# Reading a nanobody interface on Universal stress protein A

The surface this nanobody covers is a stretch of helix and an adjoining loop on Universal stress protein A from Chloroflexota, where hydrophobic side chains mix with polar ones. All structures and outcomes here are computational predictions, and none comes from an assay.

Target: MFKRILVALDGSTHSQRSFEYAKDLTLKYSAQLVLIHAFGPIPRELGSPIIEQIEAHAVEEGRRIVEQAQAQLANMNLNVTTEILEGPAAEAILRTAETYTCDLIVLGSRGLGTFEGLLLGSVSNTVLQHAKIPVLIVK

Starting nanobody: QVQLQESGGGLVQPGGSLRLSCAASGSNITDSFLGWYRQAPGKQREPVAISPPDGSAEYAEPVKGRFTISRDNAQNKVYLQMNSLKPEDTAVYYCWLIEIKNLPLSWGQGTQVTVSS

Numbering is sequential along each chain, not by an antibody scheme. Each step makes replacements in the template, the best design so far, and is compared with it.

## Step 1: K101->Q and L105->H

Q: What follows from K101->Q and L105->H together in CDR3?

A: The pair is predicted to impair binding. In the template, binder K101 grazes target L112, while binder L105 rests against target P43, E45 and L46. The variant cannot be placed reliably, and neither replacement can be singled out.

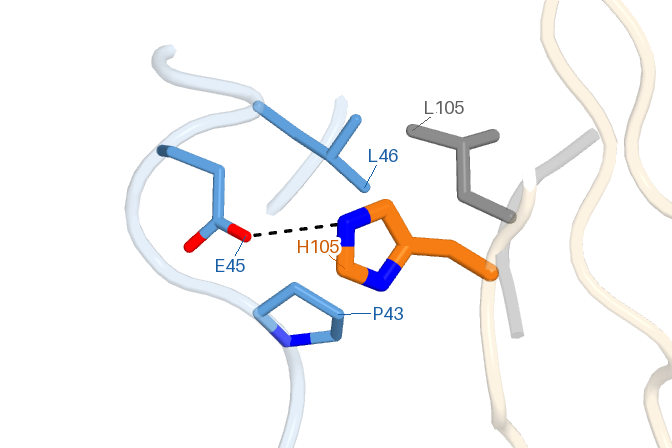
L105->H beside target P43, E45 and L46, with the old side chain gray, the new one orange and target residues blue. These views use one predicted model apiece and draw its polar contacts as dashes; the discussion ignores those that don't recur across predictions.

## Step 2: L105->I

Q: How does L105->I fare alone?

A: It is inferior by the score, with no dependable pose. Isoleucine is as hydrophobic as leucine but branches nearer the backbone, so shape probably matters against target P43, E45 and L46.

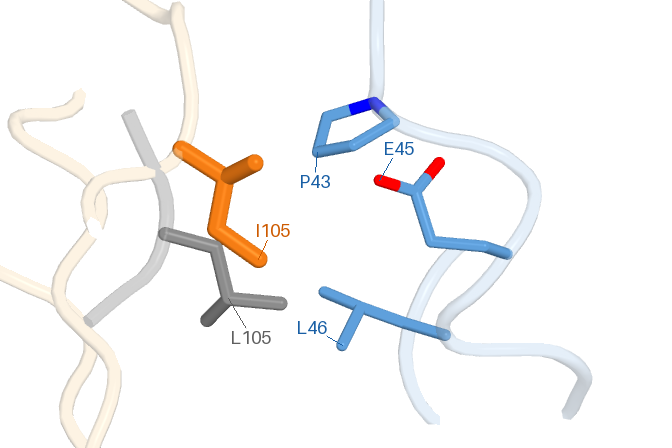
L105->I with target P43, E45 and L46.

## Step 3: F33->H

Q: What does F33->H do in CDR1?

A: The predicted effect is negative. Binder F33 lies against target I54 and H57, whereas the histidine variant has no convincing placement. A smaller, more polar ring may cover I54 poorly.

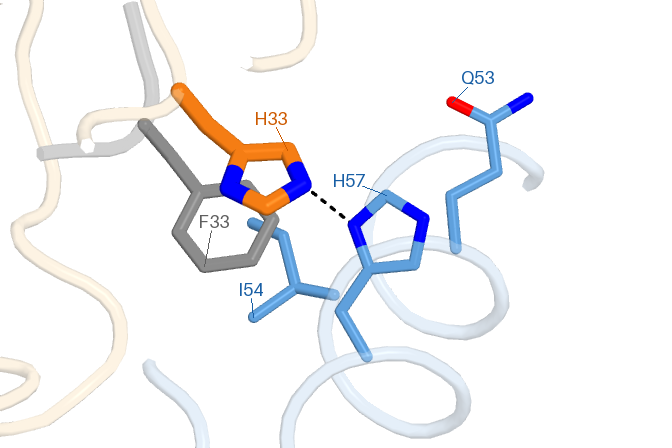
F33->H with target Q53, I54 and H57.

## Step 4: N102->K

Q: Does N102->K in CDR3 make a difference?

A: The score is essentially unchanged, so the template stays. Asparagine skims target G40 and lysine reaches target G113, while binder I50 loses target Q53. The gain and loss may cancel.

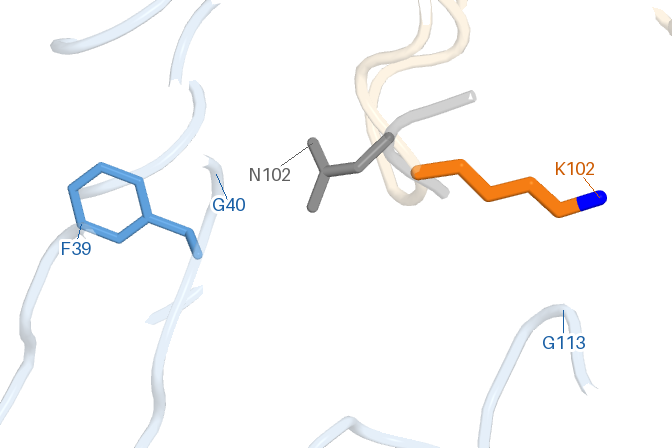
N102->K with target F39, G40 and G113.

## Step 5: I98->V

Q: What comes of shortening a CDR3 side chain with I98->V?

A: It is predicted to improve binding and enters the template. Valine keeps isoleucine's contact with target P43 and adds target I54, while binder L103 gains target I42 and I54. The smaller residue may let the loop settle closer.

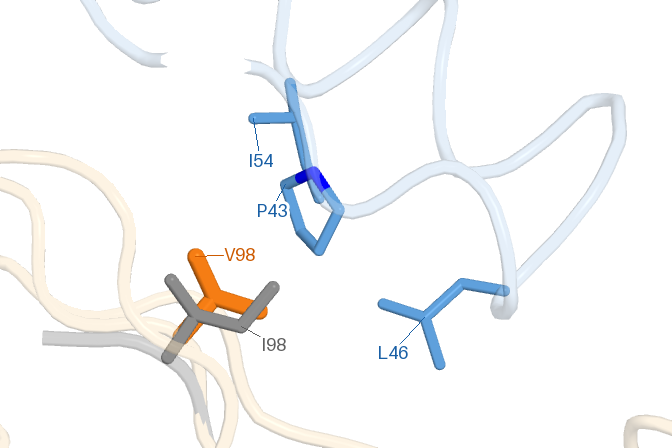
I98->V with target P43, L46 and I54.

## Step 6: E58->D

Q: And shortening one in CDR2, with E58->D?

A: The predicted effect is neutral, and E58 is retained. Both acids hydrogen-bond to target Q53, suggesting that either length serves.

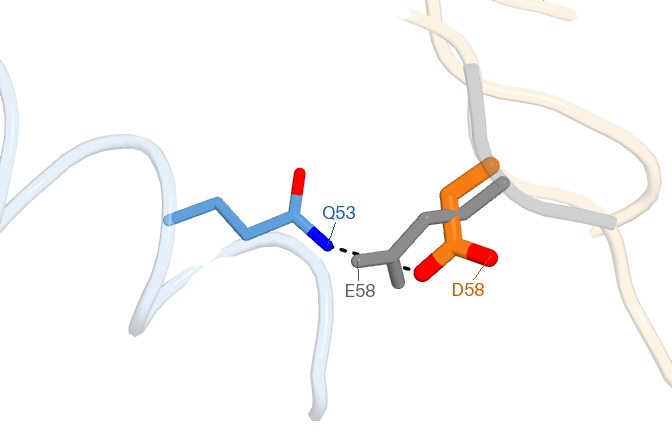
E58->D with target Q53.

## Step 7: I29->V and L103->M

Q: How do I29->V in CDR1 and L103->M in CDR3 perform together?

A: This design is superior by the score, and both replacements carry forward. Binder position 29 has no lasting target contact with either residue. Flexible methionine keeps leucine's contacts with target G40, I42 and I54 and adds P41. Binder P47 gains target I50, while binder V98 loses target I54. Methionine's reach is a plausible explanation, but neither replacement is tested alone.

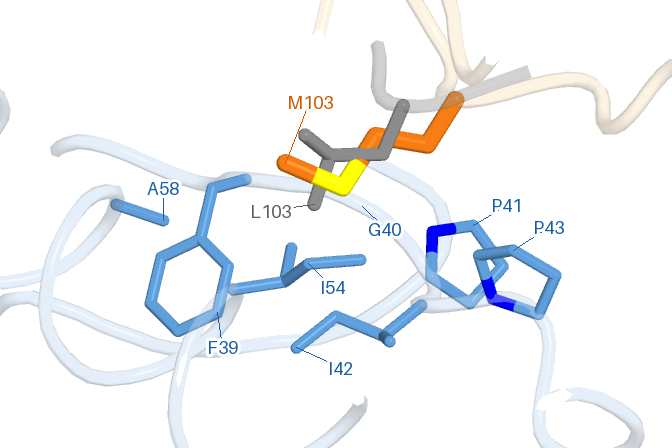
L103->M with target F39, G40, P41, I42, P43, I54 and A58.

## Step 8: L105->F

Q: What happens with the aromatic replacement L105->F?

A: A much weaker binder is expected. Phenylalanine still meets target P43, E45 and L46, and binder M103 gains target F39, but binder W107 loses a hydrogen bond to target E45. The ring may disturb its neighbours' fit.

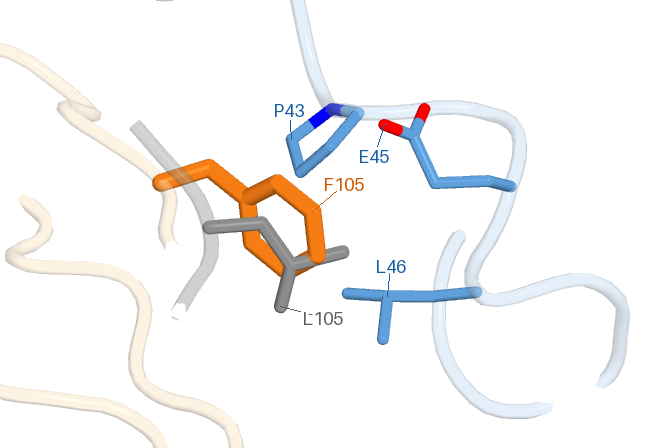
L105->F with target P43, E45 and L46.

## Step 9: M103->P

Q: What is the effect of M103->P?

A: The prediction is strongly negative. Proline keeps target G40 and P41 but gives up I42 and I54. Binder K101 gains target L112, and the bond from binder W107 to target E45 disappears. Proline probably lacks the reach to bridge the target's loop and helix.

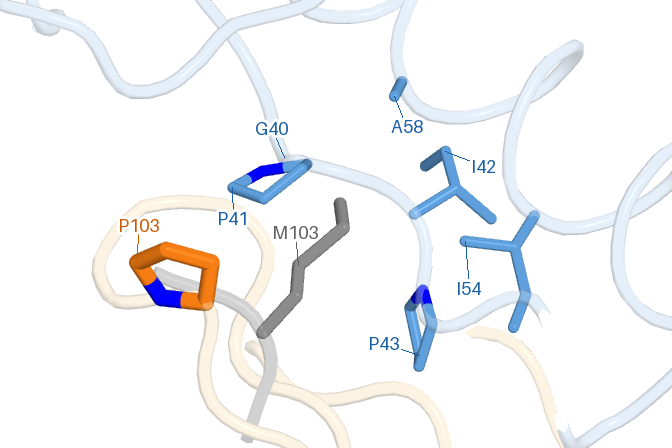
M103->P with target G40, P41, I42, P43, I54 and A58.

## Step 10: L105->Y

Q: Where does L105->Y lead?

A: It is far inferior by the score and yields no trustworthy pose. Leucine's site against target P43, E45 and L46 again appears selective for shape.

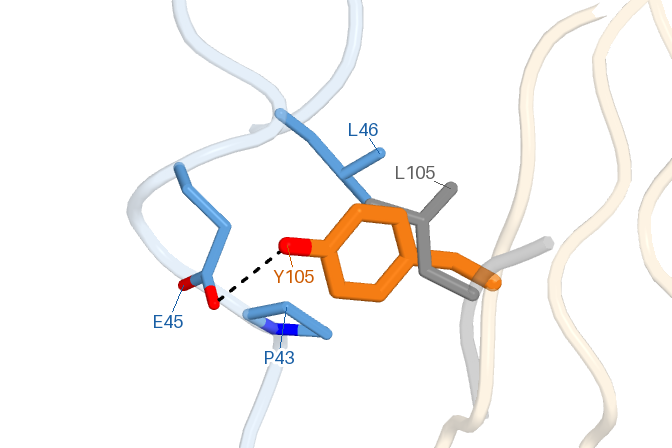
L105->Y with target P43, E45 and L46.

## Step 11: P53->L

Q: What does P53->L bring to CDR2?

A: Binding is predicted to weaken. Proline and leucine both touch target H57, so the contacts do not explain the result.

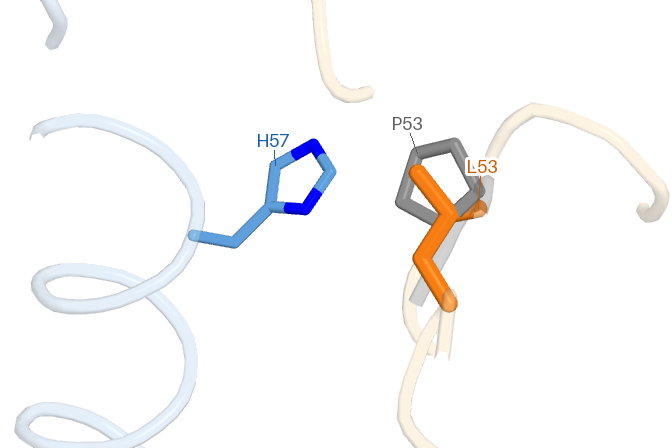
P53->L with target H57.

## Step 12: F33->Y

Q: What does adding a hydroxyl through F33->Y do?

A: The variant is expected to be a stronger binder and becomes the template. Tyrosine preserves the contacts with target I54 and H57 and adds a hydrogen bond to H57. Binder I50, K101 and M103 also gain target I54, L112 and F39, respectively. Unlike histidine, tyrosine offers a polar group while keeping the six-membered ring, which likely suits this mixed patch.

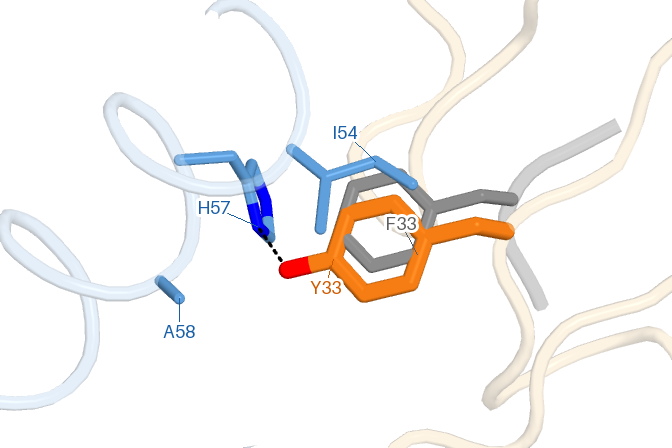
F33->Y with target I54, H57 and A58.

## Step 13: P53->S

Q: How does the small, polar replacement P53->S compare?

A: Its predicted effect is negative. Serine does not maintain proline's contact with target H57. Since leucine keeps that contact and is also inferior, proline's rigidity may help shape CDR2.

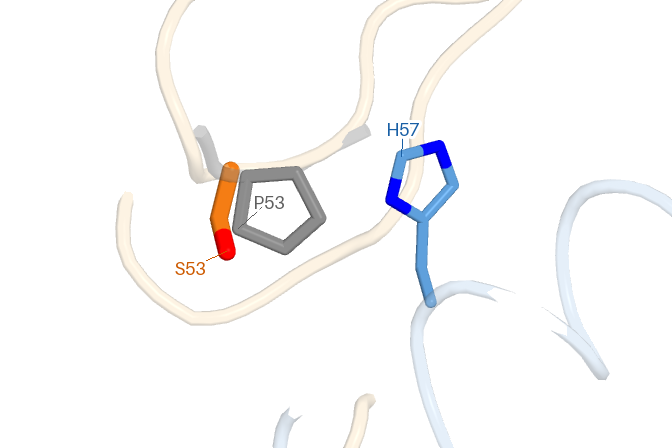
P53->S with target H57.

## Step 14: L105->F

Q: How does L105->F behave now that the template carries Y33?

A: It is predicted to impair binding severely. The ring retains target P43, E45 and L46, but the nanobody shifts. Binder Y33, V98 and I100 gain target I50, I54 and H57, respectively. Binder P47 loses target I50, and binder I50 loses target Q53 and I54. Accommodating the ring seems to displace the wider interface.

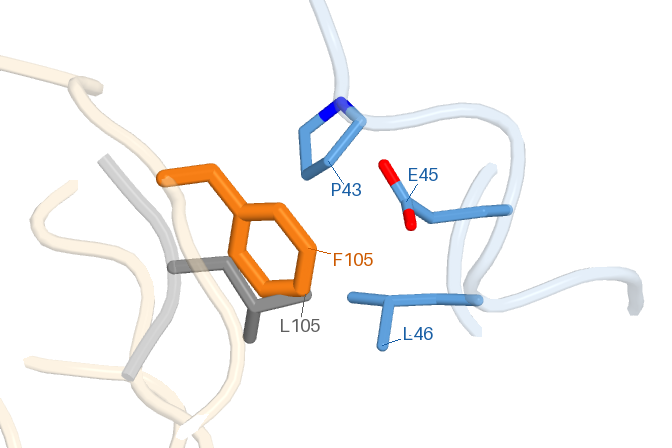
L105->F with target P43, E45 and L46.

## Step 15: V98->F

Q: What results from V98->F?

A: The design is greatly inferior by the score. Phenylalanine adds target I42 to valine's contact with P43, and binder Y37 and I100 gain target I50 and G40, respectively. However, binder I50 loses target Q53, binder P53 loses target H57, and binder M103 loses target F39. Together with step 5, this suggests limited room here.

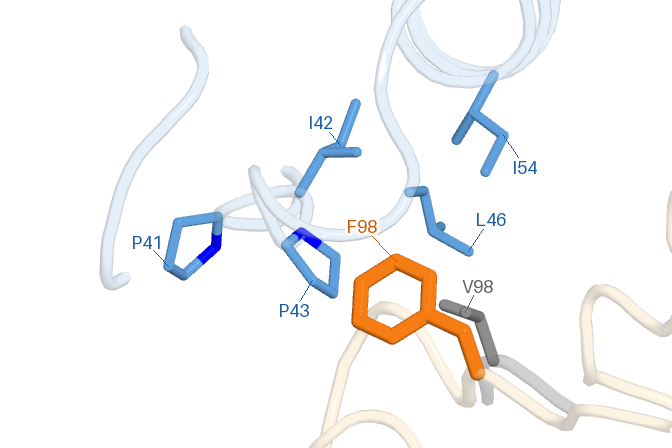
V98->F with target P41, I42, P43, L46 and I54.

## Step 16: W96->I

Q: What about W96->I in CDR3?

A: A weaker binder is expected. Tryptophan spans target L46, I50 and I54, whereas isoleucine only brushes L46, and binder W107 loses L46 as well. The broad ring is probably needed to cover this hydrophobic face.

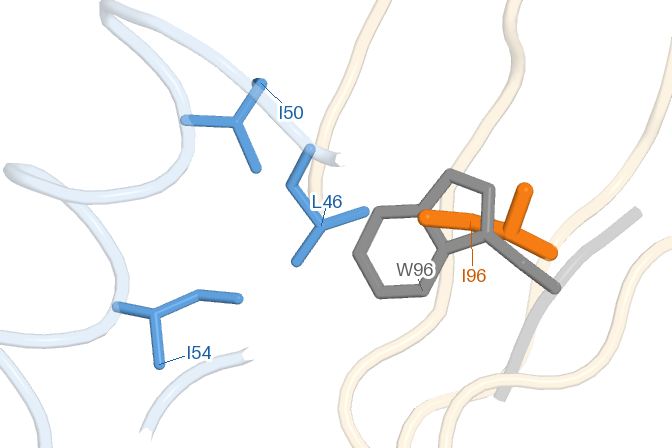
W96->I with target L46, I50 and I54.

## The resulting design

The best design is the template from step 12, carrying I29->V, F33->Y, I98->V and L103->M. It is far superior to the start by the score, and its predicted interface is moderately confident.

Final nanobody: QVQLQESGGGLVQPGGSLRLSCAASGSNVTDSYLGWYRQAPGKQREPVAISPPDGSAEYAEPVKGRFTISRDNAQNKVYLQMNSLKPEDTAVYYCWLVEIKNMPLSWGQGTQVTVSS

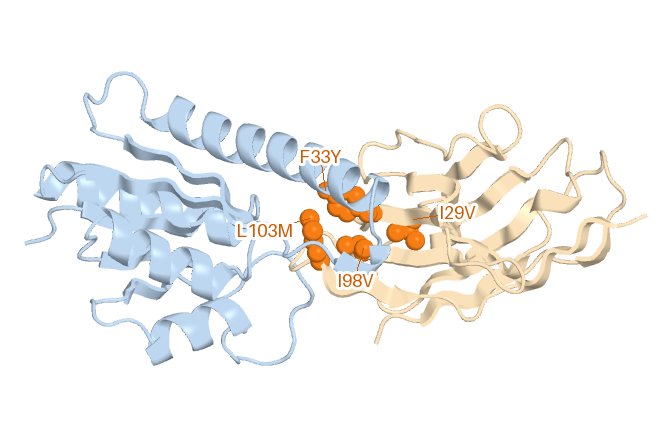
The whole final complex, with the target pale blue, the binder pale orange and side chains that differ from the start as orange spheres.

## What this target wants

The predictions favor broad hydrophobic cover of target L46, I50 and I54, supplied by binder W96. Binder I50 and framework residues Y37, P47 and W107 surround it, with Y37 hydrogen-bonding to the backbone of target L46, though these four are never varied.

Along the polar part of the helix, the predictions favor binder Y33 and P53 against target H57, and accept either acid at binder position 58 for target Q53. Near the target's loop, they favor a small valine at binder position 98, a long, flexible side chain such as methionine at 103, and leucine at 105.

On the same computed evidence, avoid aromatic rings or isoleucine at binder position 105, bulk at 98, proline at 103, histidine at 33, a small side chain at 96, and leucine or serine at 53.